An antibody Fv against a HEPN domain protein from Cytophagales

Target, a HEPN domain-containing protein or one domain of it: METLQINTTFDKGEEFLAVAHHALNYADQEDTAYMVCTNAKSALSNYLISFLDHYGERVYSEDPEVLLNQCRELSGNYFDLHIHELKRWQNGEIDASINLGKQVVFMAEFARELMVCELI

Starting Fv: VH: EVQLVESGGGLVQPGGSLRLSCAASGFDIDYYNMHWVRQAPGKGLEWVASINLEVDSTYYADSVKGRFTISADTSKNTAYLQMNSLRAEDTAVYYCARVSLELGRAFGYWGQGTLVTVSS VL: DIQMTQSPSSLSASVGDRVTITCRASQSILSFLAWYQQKPGKAPKLLIYSASRLESGVPSRFSGSRSGTDFTLTISSLQPEDFATYYCQQTLLYPFTFGQGTKVEIK

The predicted pose of the binder on its target:
Amino acid sequence: METLQINTTFDKGEEFLAVAHHALNYADQEDTAYMVCTNAKSALSNYLISFLDHYGERVYSEDPEVLLNQCRELSGNYFDLHIHELKRWQNGEIDASINLGKQVVFMAEFARELMVCELI
Amino acid sequence: EVQLVESGGGLVQPGGSLRLSCAASGFDIDYYNMHWVRQAPGKGLEWVASINLEVDSTYYADSVKGRFTISADTSKNTAYLQMNSLRAEDTAVYYCARVSLELGRAFGYWGQGTLVTVSS
Amino acid sequence: DIQMTQSPSSLSASVGDRVTITCRASQSILSFLAWYQQKPGKAPKLLIYSASRLESGVPSRFSGSRSGTDFTLTISSLQPEDFATYYCQQTLLYPFTFGQGTKVEIK
């Protein structure tokens, strides 16, 4: 029968999250903060895309805000998350920080856990 | 430093009304879910209400739905609990709480509580 | 609504004992389970989040684990300051229900 298909979206999420976790281990430097935020954002986007694809939804963007809004329309109670600080960083209003990085890692991990479980 | 300070508790007759305030400092309530949790004398903790100001969502326990209204005034960085049609079983210490960023939606910060006594 | 059944309702133990408190969810809550400690006259204090992750500043003698819908808080070596009531809470779906609590008394 069909061989196991490699899921590039979920697998990309795993790769980006691993990089973000690794960067968190290495210091409070600005370069480290940027690496955590960038990789955690990419992980979050890939997990949200994977979630939407699982439910047969069209994906229009890789922007976490757009993706999260689509996920909220499906399961608002589960995706009760705050992205204001992530948006401000993306818009250049604030600099990357380890605290922002940790927030985005949490959101990525949350989306990941929902994806690997059959609850939704 | 994150601080939450509740006020507005007191003695009230059944059928009466009371408004509790939760003054927040050290963070912007626009960016975090705010919660009310109560504890009747000698009893356990009961979640009462939550608000997410990013998407203007409110949530209520069945025991208070239709009688209590959670709200916020962002210019004062303060959350409120309007309690109407009070009953003896609403007698409790009322805590406000804030979720922690990376803590799985757990309540990382709590106020000191304010006592509401509903008695003739 | 998700029911959280906590046991035991109370226990007595000696300083140095290993203490285990359990909480069972009426349906799957994934890992979205918190443990709180509350001392008389005080607000609850977060100990454990996401079933097994230790909050900053909480002593390492506290740990949490999950097996399906069964959750465990363990105090590896009970200290005098651990006399308190402990609550679990699920944080997956509103209403964010708490367990009934477990009172830990020092012998």
């Amino acid at each position: 029968m069909e061989t196991l298909q490699i899921n590039t979206t979920f697998d990309k999420g795993e790769e980006f999250l691993a990089v973000a976790h690794h960067a968190l281990n290495y210091a409070d430097q600005e370069d480290t903060a940027y690496m955590v935020c960038t990789n955690a954002k990419s992980a979050l986007s890939n997990y949200l895309i994977s979630f939407l694809d699982h439910y047969g939804e069209r994906v229009y963007s890789e922007d976490p805000e757009v993706l999260l809004n689509q996920c909220r329309e499906l399961s608002g109670n589960y995706f009760d998350l705050h992205i204001h600080e992530l948006k401000r960083w993306q818009n250049g209003e604030i600099d990357a920080s380890i605290n922002l990085g940790k927030q985005v890692v949490f959101m990525a991990e949350f989306a990941r856990e929902l994806m690997v479980c059959e609850l939704i | 430093e994150v601080q939450l300070v509740e006020s507005g508790g007191g003695l009230v007759q059944p059928g009466g009304s009371l408004r509790l305030s939760c003054a927040a400092s050290g963070f912007d309530i626009d960016y975090y879910n705010m919660h009310w949790v109560r504890q009747a004398p000698g009893k356990g903790l009961e979640w009462v209400a939550s608000i997410n100001l990013e998407v203007d969502s409110t949530y209520y326990a069945d025991s208070v739905k239709g009688r209590f209204t959670i709200s916020a005034d962002t210019s004062k960085n303060t959350a409120y609990l309007q309690m109407n049609s009070l009953r003896a079983e609403d007698t409790a210490v009322y805590y406000c709480a804030r979720v922690s960023l990376e803590l799985g939606r757990a309540f990382g910060y709590w106020g000191q509580g304010t006592l509401v006594t509903v008695s003739s | 609504d998700i029911q959280m059944t906590q046991s035991p309702s109370s226990l007595s133990a000696s300083v140095g004992d290993r203490v285990t408190i359990t909480c069972r969810a009426s349906q799957s809550i994934l890992s979205f389970l918190a443990w709180y400690q509350q001392k008389p006259g005080k607000a609850p204090k977060l100990l454990i989040y996401s079933a097994s992750r230790l909050e900053s500043g909480v002593p390492s003698r506290f740990s949490g684990s999950r097996s399906g819908t069964d959750f465990t808080l363990t105090i590896s070596s009970l200290q005098p300051e651990d006399f308190a009531t402990y609550y679990c809470q699920q944080t997956l779906l509103y209403p964010f229900t708490f367990g009934q609590g477990t009172k830990v008394e020092i012998k």

The site comprised a target loop from Gly76 to Ile83, the adjoining His84 and Glu85, and a helical face bearing Gln103, Phe106, Phe110 and Glu113, with Leu119 nearby. Binder residues are marked HC (heavy chain) or LC (light chain) and numbered sequentially along each chain; unmarked residues are the target's. All structures and effects on binding here were predicted by a model, and none was measured.

The first variant combined HC Arg105Gly with LC Ser31Gln, and predicted affinity fell. HC Arg105 had hydrogen-bonded to the Tyr78 backbone and packed against Phe110, while LC Ser31 had bonded to Glu113. The variant could not be docked with confidence, and either substitution might have been responsible.

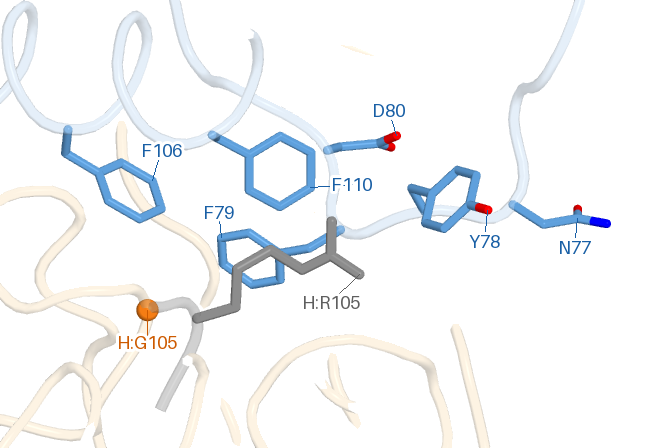
HC Arg105Gly near Tyr78, Asp80 and Phe110, with the old side chain gray, the new one orange and target residues blue. Only one of the repeated predictions is pictured each time, with dashes for its possible hydrogen bonds; the text counts only contacts that most of the models share.

LC Ser28Asn left computed binding about level. Serine had grazed Leu119, and the larger asparagine packed against it, but this contact apparently added little. The starting design remained the incumbent, the best so far.

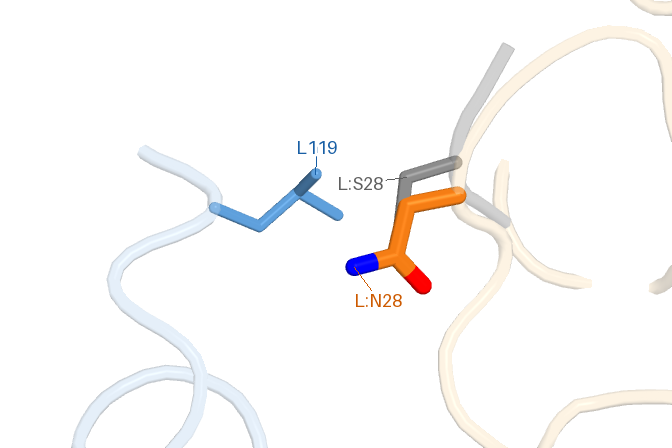
LC Ser28Asn beside Leu119.

With HC Asn33Thr and LC Ser28Asp, predicted affinity rose, and the pair was kept. Threonine preserved the hydrogen bonds to His82 but gave up the one to Asp80, while LC Asp28 found no steady partner. HC Val55, HC Leu101 and HC Arg105 gained packing on Arg72, His82 and Phe106, respectively, suggesting a snugger heavy-chain fit.

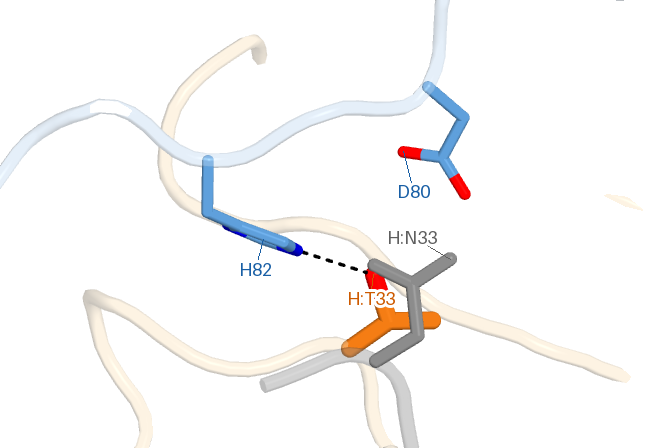
HC Asn33Thr with Asp80 and His82.

LC Asp28Glu plus LC Ser31Thr made little difference to computed binding and was not retained. The longer glutamate reached Leu119, and threonine, with a hydroxyl like serine's, maintained the bond to Glu113.

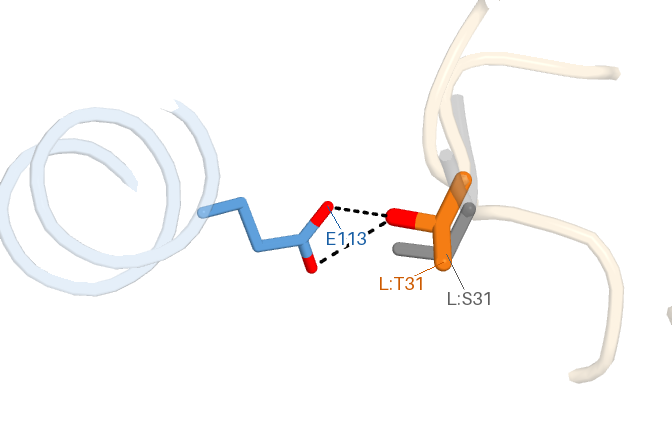
LC Ser31Thr next to Glu113.

Predicted affinity fell sharply with HC Glu54Val and HC Leu101Gly. In CDR-H2, the glutamate had hydrogen-bonded to His82 and the backbone of Ile83 and His84; in CDR-H3, the leucine had rested on His82 and Gln103. Valine's side chain cannot hydrogen-bond and glycine has none to pack, which may explain why no reliable pose emerged.

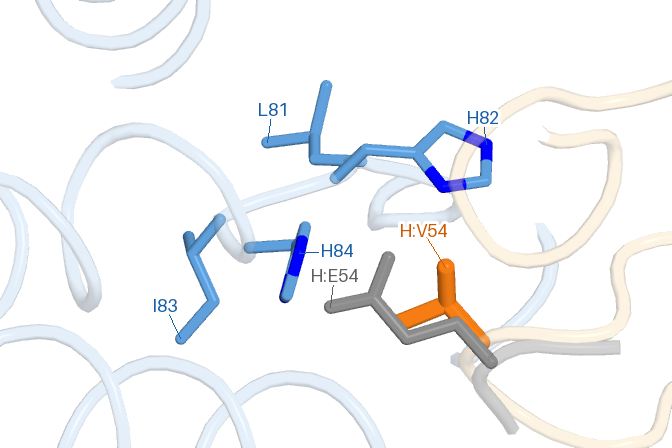
HC Glu54Val, laid onto the incumbent's pose, with His82, Ile83 and His84.

HC Glu54Leu together with LC Leu30Tyr also sent computed binding far down. The placement of this Fv was likewise uncertain. Leucine could not replace the glutamate's polar bonds, and the bulky tyrosine may have fitted poorly where LC Leu30 had met Glu113, Cys117 and Leu119.

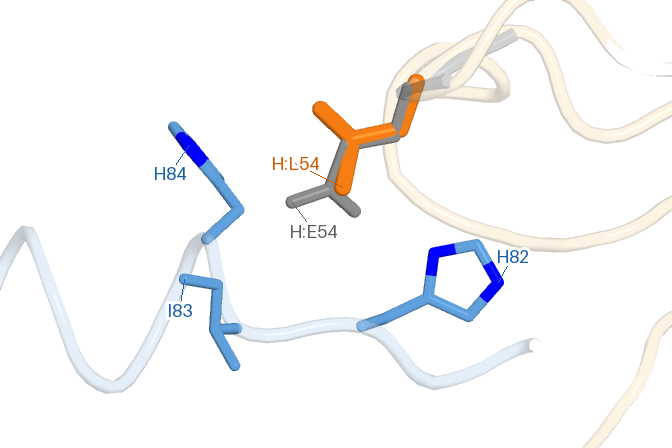
HC Glu54Leu, superimposed on the incumbent's pose, with His82, Ile83 and His84.

Next came HC Val99Asp and the reversion LC Asp28Ser; predicted affinity rose, making this the incumbent. HC Asp99 had no steady contact, and LC Ser28 only brushed Leu119. HC Asn52 gained a bond to His82, HC Tyr59 packed on Asp80 and HC Leu101 reached Phe106. However, HC Arg105 let go of Tyr78 and Phe110, and LC Ser31 of Glu113, so the contacts did not clearly explain the gain.

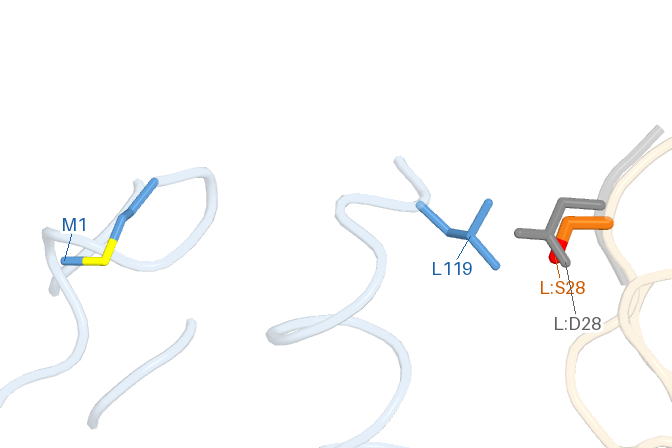
LC Asp28Ser with Met1 and Leu119.

Pairing HC Glu54Thr with LC Leu92Lys brought a steep fall in predicted affinity. The short threonine still bonded to His82 but no longer to the Ile83 and His84 backbone. Lysine traded the leucine's packing on Tyr78 for a salt bridge to Glu118, which evidently did not make up for the losses.

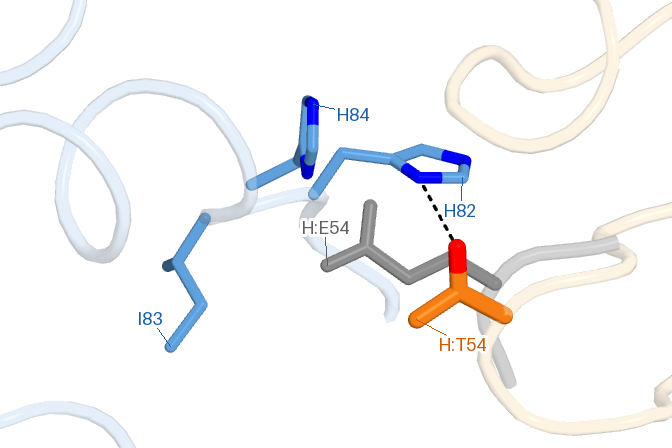
HC Glu54Thr facing His82, Ile83 and His84.

Computed binding went down heavily for HC Leu101Ala with LC Phe32Tyr. The leucine had spanned His82, Gln103, Phe106 and Met107, whereas alanine reached only Phe106. LC Tyr32 held Phe106 but lost Phe110. Both substitutions thinned the packing against the hydrophobic helical face, a plausible cause.

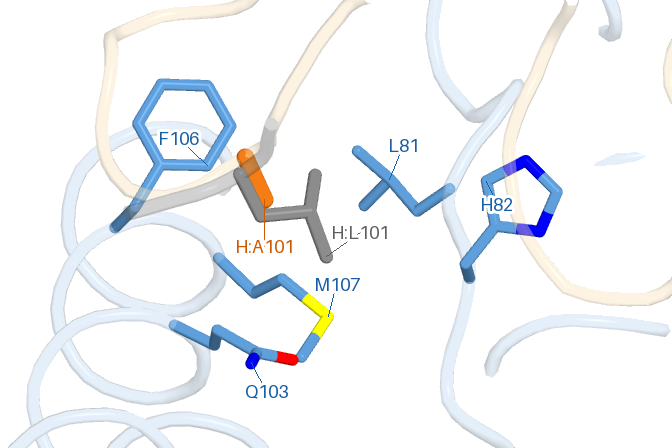
HC Leu101Ala among Leu81, His82, Gln103, Phe106 and Met107.

HC Tyr31Phe and HC Glu54Ile together produced a large drop in predicted affinity. Both new side chains packed on His84, but the hydrogen bonds from these positions disappeared, as did the hold of HC Asn52 on His82. Nonpolar contact seemed a poor replacement for that network.

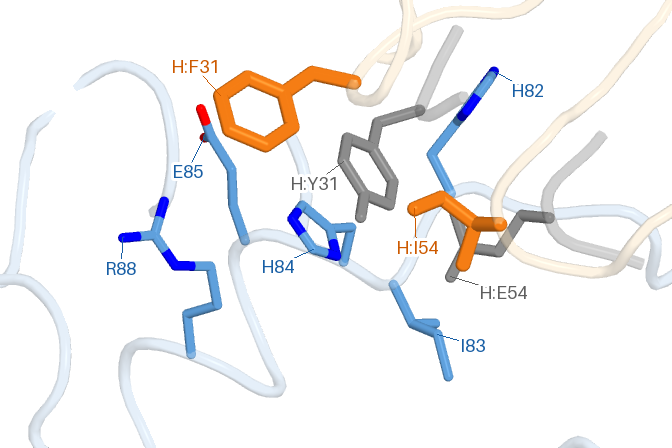
HC Tyr31Phe and HC Glu54Ile with His82, Ile83, His84 and Glu85.

After LC Leu93Gly, computed binding was essentially unchanged, and the incumbent stayed. Packing on Tyr78 vanished while neighbouring LC Tyr94 gained packing on Asp80, so the leucine appeared dispensable.

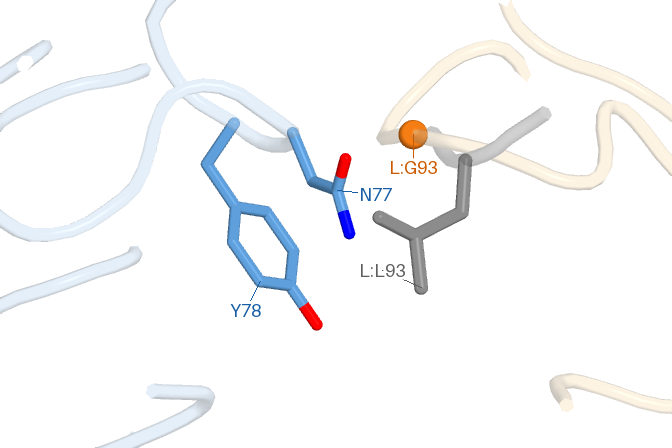
LC Leu93Gly near Asn77 and Tyr78.

LC Ser31Asn scarcely moved predicted affinity and was set aside. Neither residue engaged the target steadily in this background. Nearby, LC Ser28 picked up a bond to Glu113 and LC Leu30 slipped off Cys117 and Leu119, with no evident net effect.

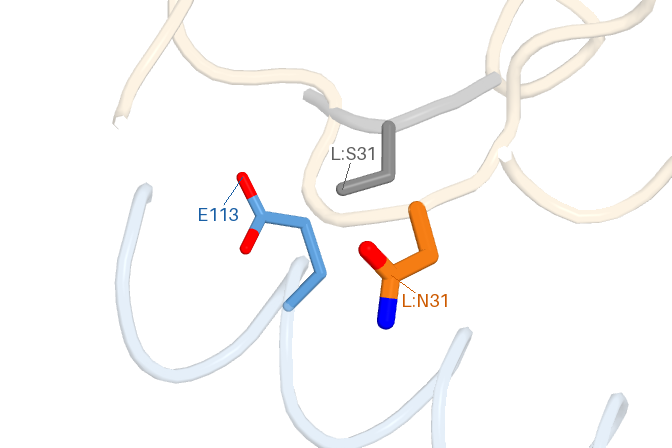
LC Ser31Asn in the vicinity of Glu113.

For HC Asn52Asp with HC Glu102Pro, computed binding went far down. The asparagine had bonded to Asp80 and His82, and the glutamate had lain against Asn99, Lys102 and Gln103. No trustworthy pose was found. Aspartate could have repelled Asp80, or proline could have distorted CDR-H3.

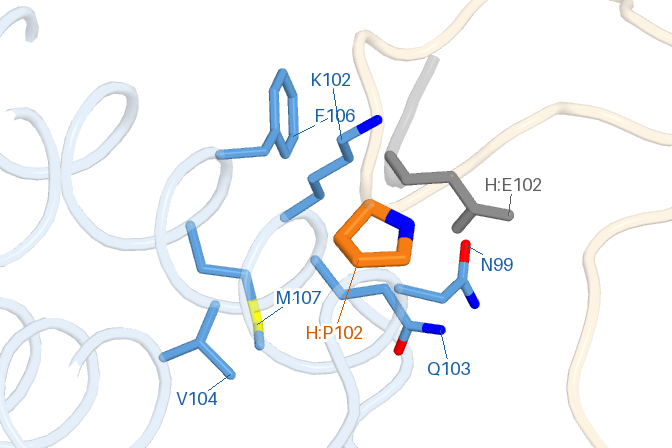
HC Glu102Pro, laid onto the incumbent's pose, with Asn99, Lys102 and Gln103.

The variant carrying LC Leu30Ser and LC Phe96Trp raised predicted affinity and became the incumbent. Serine stayed against Glu113 but gave up Cys117 and Leu119, and HC Asn52 shifted its Asp80 bond to the backbone. Neither aromatic at LC position 96 contacted the target steadily. Tryptophan might have acted through the Fv's internal packing, but the contacts left the gain unexplained.

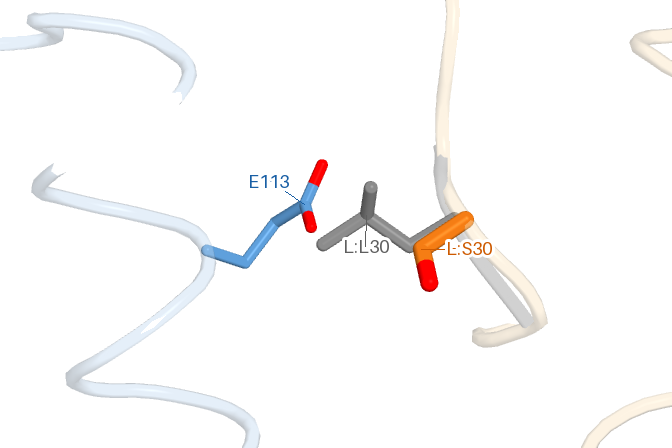
LC Leu30Ser beside Glu113, with the old binder laid onto the new pose.

With HC Glu54Gln and HC Leu101Ile, predicted affinity fell a long way. Glutamine, similar in size but uncharged, lost the hydrogen bonds and merely skimmed His82 and Ile83. Isoleucine, which branches nearer the backbone, kept Gln103 and Phe106 but missed His82 and Met107. Charge, shape or both probably mattered.

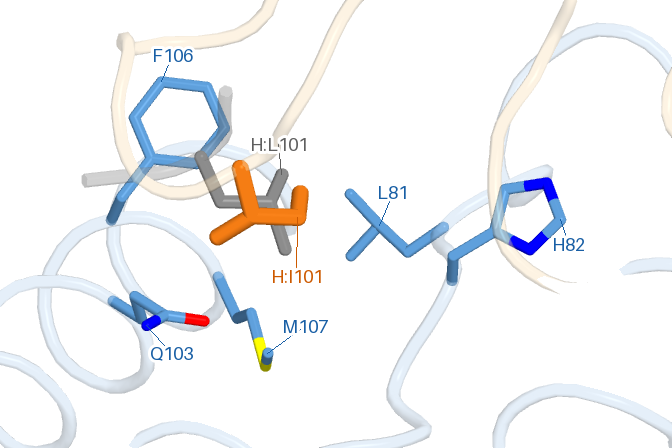
HC Leu101Ile with His82, Gln103, Phe106 and Met107.

Computed binding went up with LC Leu93Ser, which was carried forward. Serine still packed on Tyr78. HC Tyr31 gained a hydrogen bond to His84 and HC Thr33 one to Asp80, although HC Arg105 lost a salt bridge to Asp80. Since glycine had been neutral in an earlier background, a small side chain that preserved the Tyr78 contact may have let the Fv settle better.

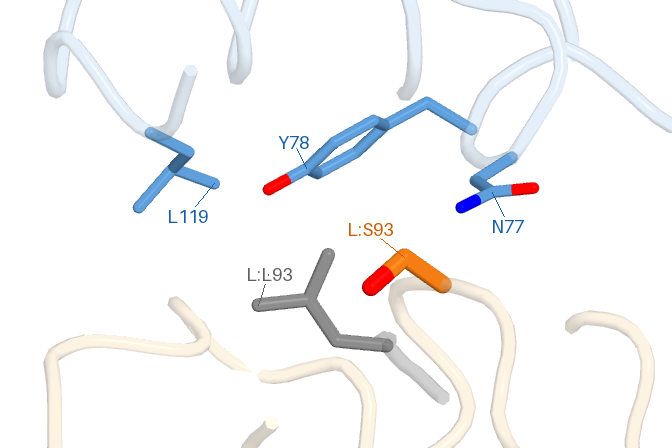
LC Leu93Ser with Asn77, Tyr78 and Leu119.

HC Asn52Tyr left predicted affinity about where it was and was not adopted. Tyrosine packed on His82 without the asparagine's bonds to Asp80 and His82, and HC Tyr31 and HC Glu54 also lost bonds to His82. New links from HC Glu54 to Lys87 and HC Tyr59 to the Gly76 backbone perhaps compensated.

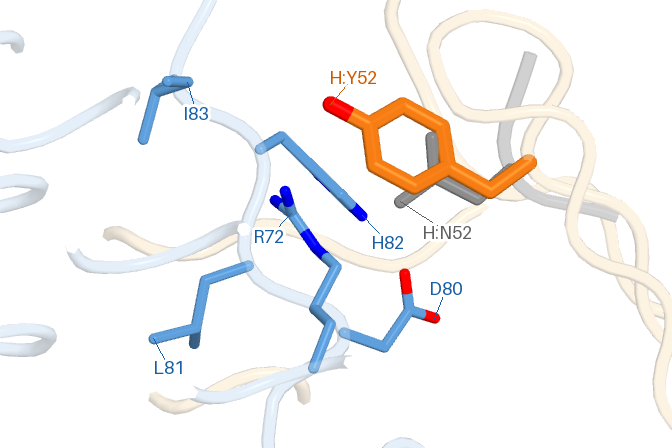
HC Asn52Tyr with Arg72, Asp80 and His82.

The best design overall was therefore the incumbent bearing HC Asn33Thr, HC Val99Asp, LC Leu30Ser, LC Leu93Ser and LC Phe96Trp. Its predicted affinity was far above the start's, and its interface was modelled with confidence.

Final Fv: VH: EVQLVESGGGLVQPGGSLRLSCAASGFDIDYYTMHWVRQAPGKGLEWVASINLEVDSTYYADSVKGRFTISADTSKNTAYLQMNSLRAEDTAVYYCARDSLELGRAFGYWGQGTLVTVSS VL: DIQMTQSPSSLSASVGDRVTITCRASQSISSFLAWYQQKPGKAPKLLIYSASRLESGVPSRFSGSRSGTDFTLTISSLQPEDFATYYCQQTLSYPWTFGQGTKVEIK

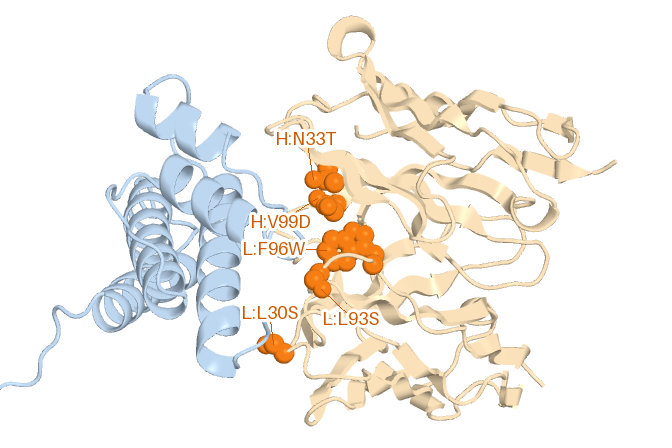
The final complex, target pale blue and binder pale orange, with side chains that differ from the start as orange spheres.

The predictions favored polar partners for the stretch from Asp80 to His84, supplied by HC Tyr31, HC Thr33, HC Asn52 and HC Glu54, though tyrosine was tolerated at HC position 52. The glutamate seemed especially well suited to the Ile83 and His84 backbone. Against the face around Phe106 and Phe110, they favored HC Leu101, LC Phe32 and the long HC Arg105, with LC Leu92 covering Tyr78 and LC Tyr94 engaging Asn77 and Asp80. Small serines suited LC positions 30 and 93, beside Glu113 and Tyr78, while LC position 28 was permissive. HC Asp99 and LC Trp96 arrived in improved pairs without individual credit, and the former sat close to the like-charged Asp80.

Chiefly, the predictions argued against removing the charge at HC position 54 or shrinking or reshaping HC Leu101. Every such variant fell sharply in computed binding, although each carried a second substitution. Glycine at HC position 105, aspartate at HC 52, proline at HC 102 and lysine at LC 92 also warranted caution, each having appeared only in an unfavorable pair.